# Fitting a helical minibinder to a zinc ribbon protein

A surface that mixes exposed hydrocarbon with charged groups poses a chemical problem: a binder must cover the nonpolar patches without stripping polar atoms of water and leaving them unpartnered. The site considered here, on a zinc ribbon domain-containing protein from Mycobacteriaceae, was such a surface, and the binder was an 89-residue helical miniprotein. All complexes were modelled, and all binding outcomes were predicted from those models rather than measured.

Target sequence: MALIACPECKKQVSDKAPTCPACGVPILRESKVVVYGYTQQFAINPKVQVFWNGAPVGSVKKGDCISFDIKADGEISFKSSMRKASLRVHTGRVTNIKISWDRITGKMIPRIVDVVTPGA

Starting binder sequence: QSLRQLRRNLMFEANNLYRDVDEAEREPVDDEDIEELIEEFREIIRVLERLMNMPDISDSFRAFARYQYRRARRLFNRLLRLRRRRQQQ

Binder helix 1 lay against the target loops containing Q41–I44 and R103, and reached across to target M82 and R83. Helix 2 faced target K79, S81 and I44. Each variant was compared with the baseline, the best design up to that point. All mutations were in the binder.

## 1. F12I and E43K

Judged against the baseline, F12I with E43K conferred essentially no change in predicted binding. The ring of F12, in helix 1, had rested on target F42, D102, R103 and G106, while E43, in helix 2, had touched target I44. The variant had no reliable pose, so how it accommodated the smaller side chain and reversed charge was unclear.

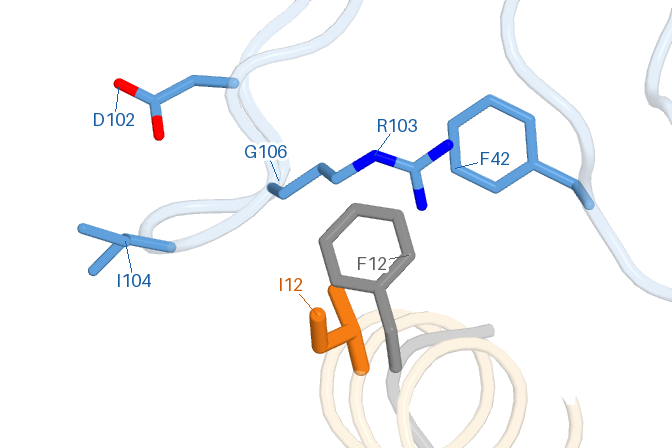
F12I beside target F42, D102, R103, I104 and G106, with the old side chain gray, the new one orange and target residues blue. Throughout, dashed lines are the polar contacts of just the one model drawn; a bond that most other predictions lack is treated as absent in the text.

## 2. Q1E and N9D

The Q1E/N9D mutant was expected to bind less avidly than the baseline. Terminal Q1 had touched target Q41, and N9, in helix 1, had lain against target F42 while hydrogen-bonding to R103 and the Q41 backbone. Aspartate lacks asparagine's side-chain hydrogen-bond donor, a possible cause, although no dependable pose was available to check this.

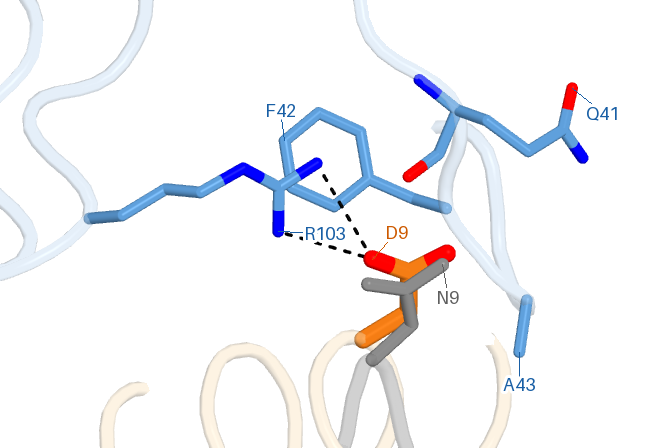
N9D with target Q41, F42, A43 and R103.

## 3. V29T and L37R

For V29T combined with L37R, predicted binding worsened. V29, in the loop between the helices, had contacted target M82, and L37, in helix 2, had grazed target S81. Both mutations brought polar groups toward a methionine-bearing patch, plausibly a poor match, but the variant's placement was uncertain.

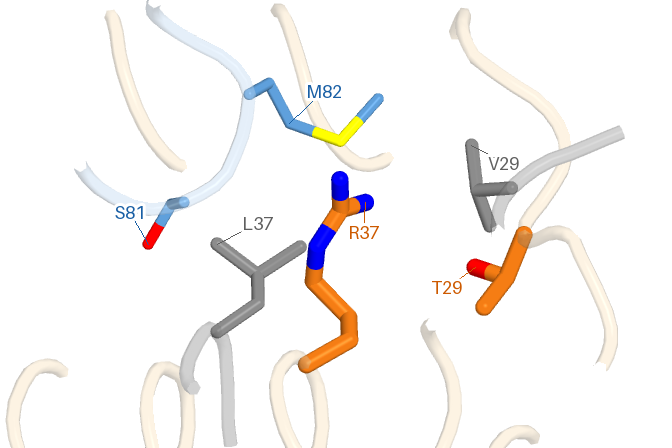
V29T and L37R near target S81 and M82, with the variant laid onto the earlier design's pose.

## 4. F12Q and L37M

F12Q and L37M were expected to leave affinity about intact. Q12 retained only target R103 among the ring's former partners, while flexible, nonpolar M37 reached target M82. Binder N16 also gained a hydrogen bond to the target R103 backbone, so gains may have offset losses. The baseline was retained.

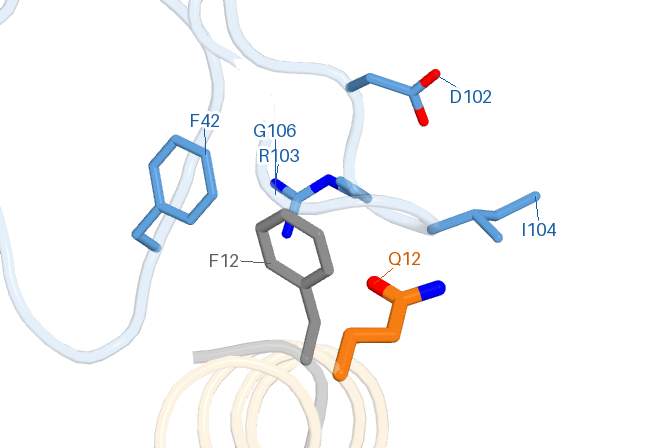
F12Q with target F42, D102, R103, I104 and G106.

## 5. E13F and D33W

With E13F and D33W, the variant roughly matched the baseline in predicted binding. E13, in helix 1, had hydrogen-bonded to the backbone of target A43 and I44; F13 instead lay against F42, I44, P46 and W101. In helix 2, W33 exchanged a salt bridge to target K79 for packing against K79, S81 and M82. Added nonpolar contact apparently only repaid the lost polar bonds.

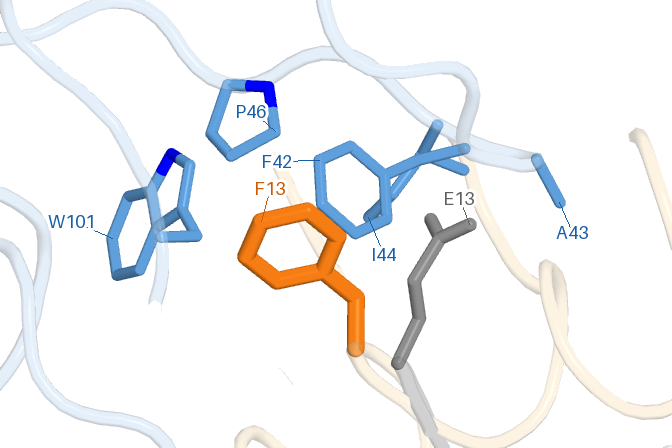
E13F with target F42, A43, I44, P46 and W101.

## 6. D20Q and D33W

Relative to the baseline, D20Q with D33W diminished predicted binding. D20, in helix 1, had touched target M82 and paired with R83, so this variant removed the acidic partners of both target R83 and K79. No trustworthy pose emerged. Since D33W had been tolerated alongside E13F, its effect may have depended on the accompanying mutation.

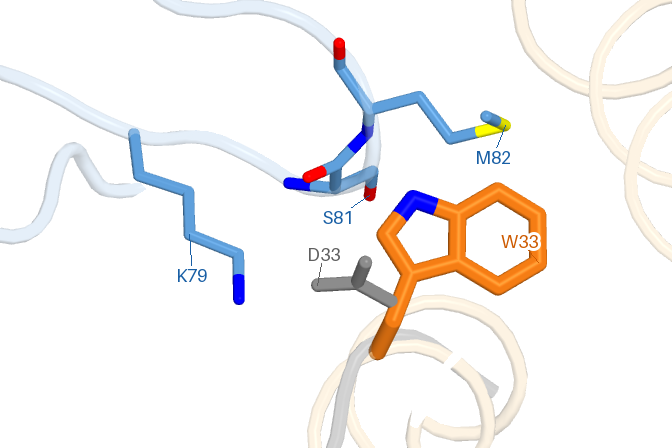
D33W with target K79, S81 and M82.

## 7. V29D and L37R

The V29D/L37R mutant was predicted to bind more weakly than the baseline. It replaced two hydrocarbon side chains near target S81 and M82 with charged ones, which are costly to remove from water, and its pose was unresolved. L37R was shared with variant 3, making it a suspect, but position 29 had changed both times too.

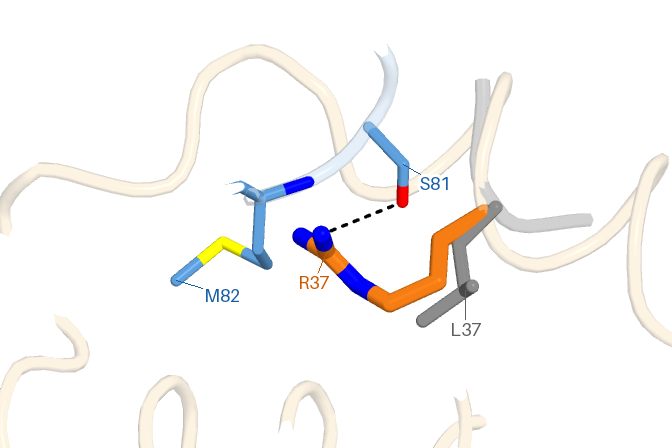
L37R with target S81 and M82.

## 8. N9S, F12K and L37F

When N9S, F12K and L37F were combined, computed binding declined. Serine may have been too short to preserve N9's hydrogen bonds, lysine put positive charge where F12 had met target R103, and phenylalanine added bulk near target S81. Without a credible pose, these possibilities could not be separated.

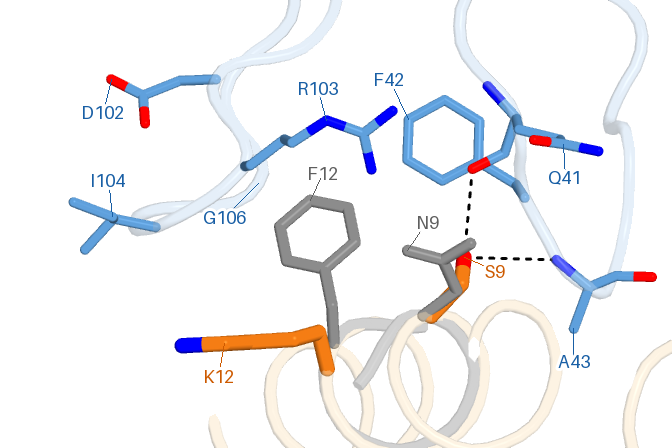
N9S and F12K with target Q41, F42, A43, D102, R103, I104 and G106.

## 9. F12I, N16H and L37F

F12I, N16H and L37F together were expected to lower affinity. N16, in helix 1, had only brushed target R83, T105 and G106, and the variant could not be placed reliably. F12I had been tolerated in variant 1, which cast suspicion on the new rings at positions 16 and 37 without singling out either.

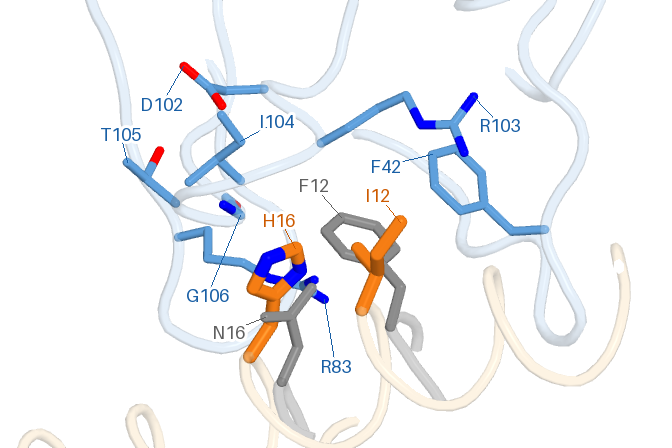
N16H and F12I with target F42, R83 and the stretch from D102 to G106.

## 10. A24K and E36L

Introducing A24K and E36L left the baseline as the better predicted binder. A24, in helix 1, had lain at the edge of target M82, and E36, in helix 2, had hydrogen-bonded to the target S81 backbone. A leucine side chain cannot make that bond, and lysine brought charge near the methionine. Either might have mattered; the pose remained uncertain.

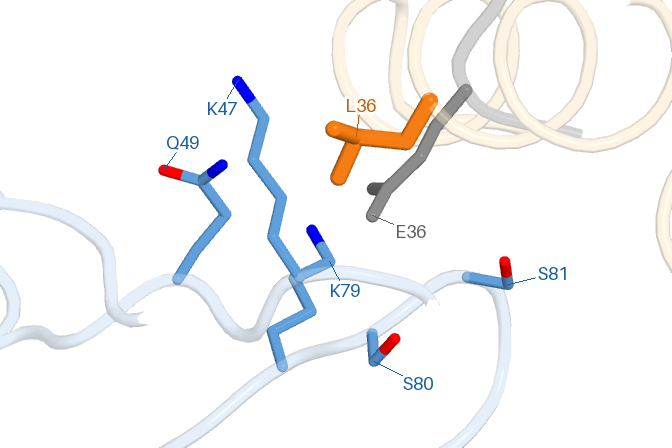
E36L with target K47, Q49, K79, S80 and S81.

## 11. D20Y and V29F

Compared with the baseline, D20Y with V29F made little difference to predicted binding. Both rings contacted target M82, and Y20 also lay against target R83. The arginine lost its salt bridge to D20 but found another with binder E40, suggesting that position 20 did not have to supply the charge.

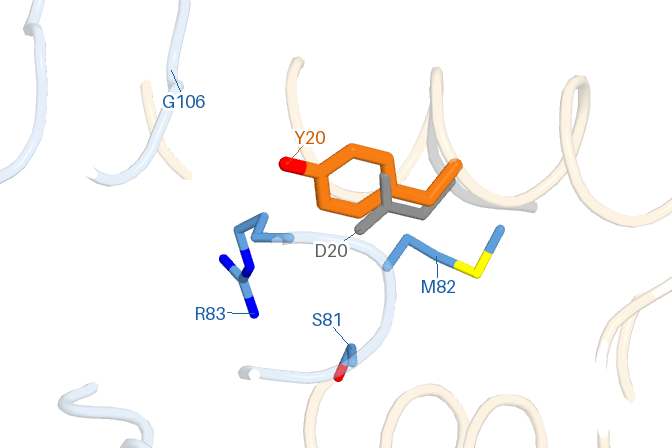
D20Y with target S81, M82, R83 and G106.

## 12. F12V, E13D and E40N

The F12V/E13D/E40N mutant was expected to bind much as the baseline did. V12 scarcely reached target R103. The shorter D13 kept the hydrogen bonds to the backbone of target A43 and I44, and N40, in helix 2, kept the one to target S81. Preserving these bonds may have made the shortening tolerable.

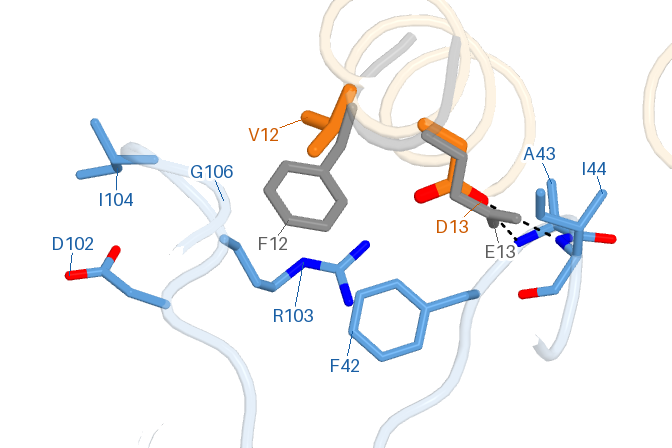
E13D and F12V with target F42, A43, I44, D102, R103, I104 and G106.

## 13. Y18G and D20I

For Y18G paired with D20I, predicted binding improved, and the variant became the baseline. Position 18, in helix 1, made no steady target contact before or after. I20 gave up the salt bridge and packed against target M82 and R83, while binder D33 and L37 settled against target S81. Isoleucine plausibly suited the methionine and the arginine's hydrocarbon stem, although an indirect contribution from G18 could not be excluded.

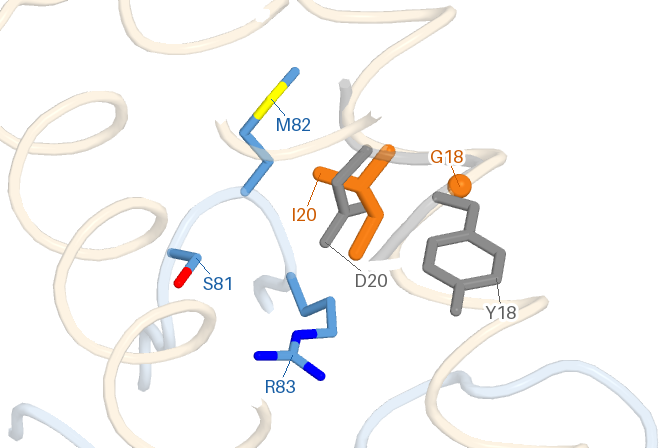
D20I and Y18G with target S81, M82 and R83.

## 14. E40N and I44L

E40N and I44L, both in helix 2, were expected to raise affinity greatly, and both were carried forward. In the new baseline, E40 had contacted target P46, S81 and R83. N40 kept the S81 hydrogen bond, and binder E23 now formed the salt bridge with R83. Binder L44 rested on target I44, as isoleucine had.

Leucine favors helices more than isoleucine does and may have fitted better, but the contacts did not fully explain so large a gain. E40N had brought no net benefit in variant 12, pointing to I44L or to the changed context.

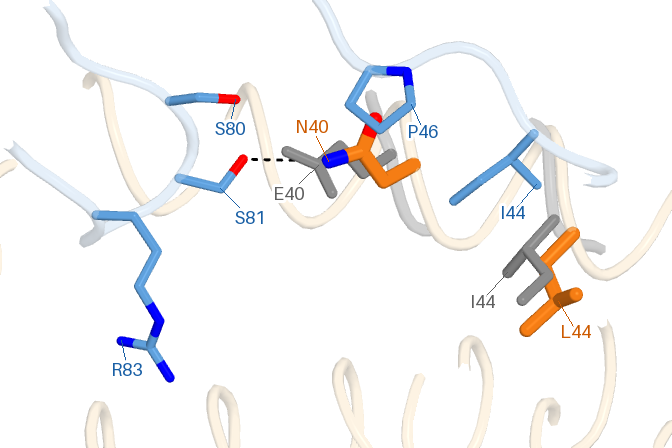
E40N and I44L with target I44, P46, S80, S81 and R83.

## 15. E32S, L37P and E43I

With E32S, L37P and E43I in helix 2, the variant fell far behind the baseline in predicted binding. S32 lost glutamate's hydrogen bond to target Q49 and salt bridge to K79. I43 lost a hydrogen bond to the target N45 backbone and most contact with target I44. P37 still touched target S81 and reached M82, but proline breaks helical hydrogen bonding and may have distorted the helix.

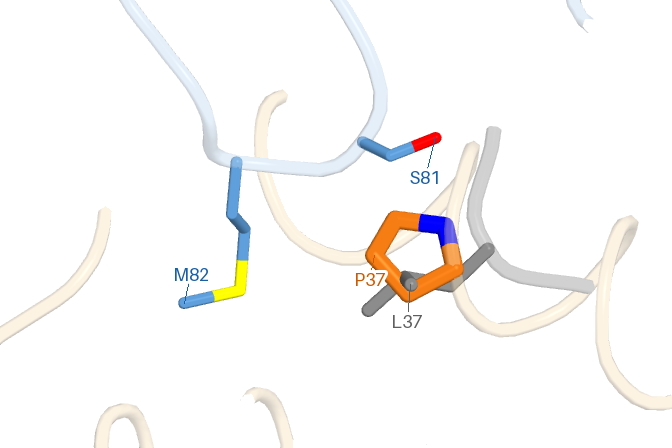
L37P with target S81 and M82.

## 16. E23A and E32D

Against the baseline, E23A with E32D conferred weaker predicted binding. A23, in helix 1, could not pair with target R83. D32 kept its charge but, being shorter, only grazed target K79 and lost the bond to Q49. Reach as well as charge appeared to matter here.

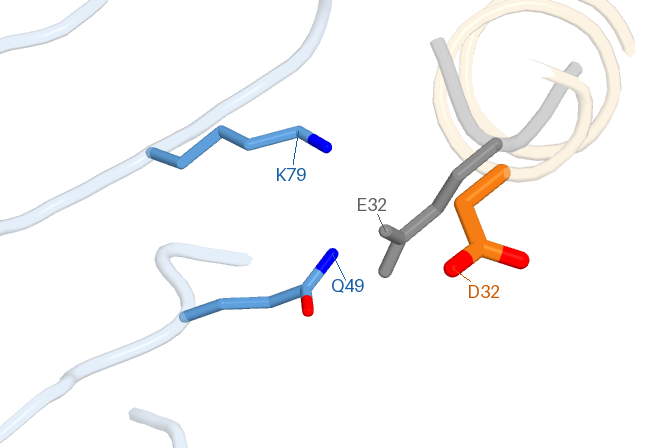
E32D with target Q49 and K79.

## 17. L10I, E13D and V47I

The L10I/E13D/V47I mutant was predicted to bind more avidly and replaced the baseline. D13 maintained the backbone hydrogen bonds to target A43 and I44 and packed against both. Nearby, I10 in helix 1 loosened its contact with target A43, I47 in helix 2 lightly touched target A43 and I44, and binder N9 gained packing on target F42 and A43. A shorter acid may have seated this loop better, though E13D had also appeared in the neutral variant 12.

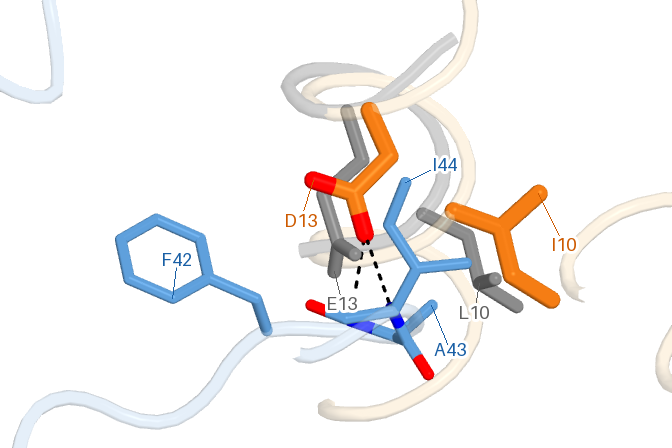
E13D and L10I with target F42, A43 and I44.

## 18. N16D and E32Y

For N16D with E32Y, computed binding worsened. D16 gained a salt bridge to target R83, but binder R19 now sat close to that same positive charge, and binder L44 lost contact with target I44. Y32 made no steady contact, whereas E32 in this baseline had still brushed target K79. The new ion pair apparently did not repay these changes.

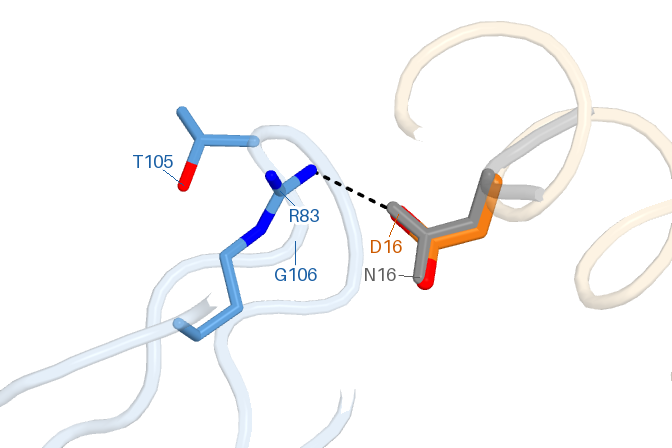
N16D with target R83, T105 and G106.

## 19. D13E, R19M and E36Q

D13E, R19M and E36Q were expected to reduce affinity. E13 kept its hydrogen bonds to the target backbone, but binder N9 lost its packing on target F42 and A43, and F12 lost F42. M19, in helix 1, remained peripheral, near target T105. Q36 touched target K47 and S81 but lacked glutamate's hydrogen bonds to S80 and the S81 backbone. Losses on both helices probably contributed.

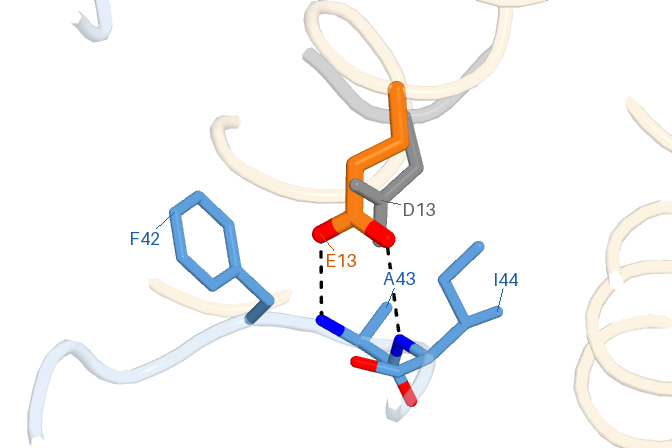
D13E with target F42, A43 and I44.

## What the target favors

Variant 17 was the best design, carrying L10I, E13D, Y18G, D20I, E40N, I44L and V47I. Its modelled interface was confident, and its predicted binding far exceeded that of the start.

Final binder sequence: QSLRQLRRNIMFDANNLGRIVDEAEREPVDDEDIEELIENFRELIRILERLMNMPDISDSFRAFARYQYRRARRLFNRLLRLRRRRQQQ

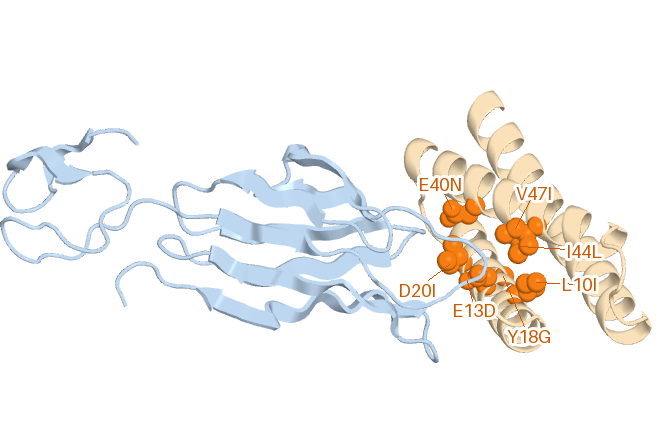
The final complex, with the target pale blue, the binder pale orange and side chains that differ from the start shown as orange spheres.

The predictions favored nonpolar cover for two target patches, flanked by well-placed polar groups. At target F42–I44, the preferred arrangement was aspartate at binder position 13 to bond with the backbone, leucine at 44 against target I44, and asparagine at 9 linking this loop to target R103. Binder F12 also packed here but tolerated several replacements.

Around target S81 and M82, the models favored nonpolar residues at binder positions 20, 24, 29 and 37, notably isoleucine at 20, with E36 and N40 hydrogen-bonding to target S80 and S81. Acids served the bordering charges: binder E23 paired with target R83, and binder D30 and D33 with target K79.

The predictions argued against replacing binder N9, E23, E32 or E36, against polar residues at 29, and against arginine, phenylalanine or proline at 37. Because every variant combined mutations, these preferences remained inferences about individual positions.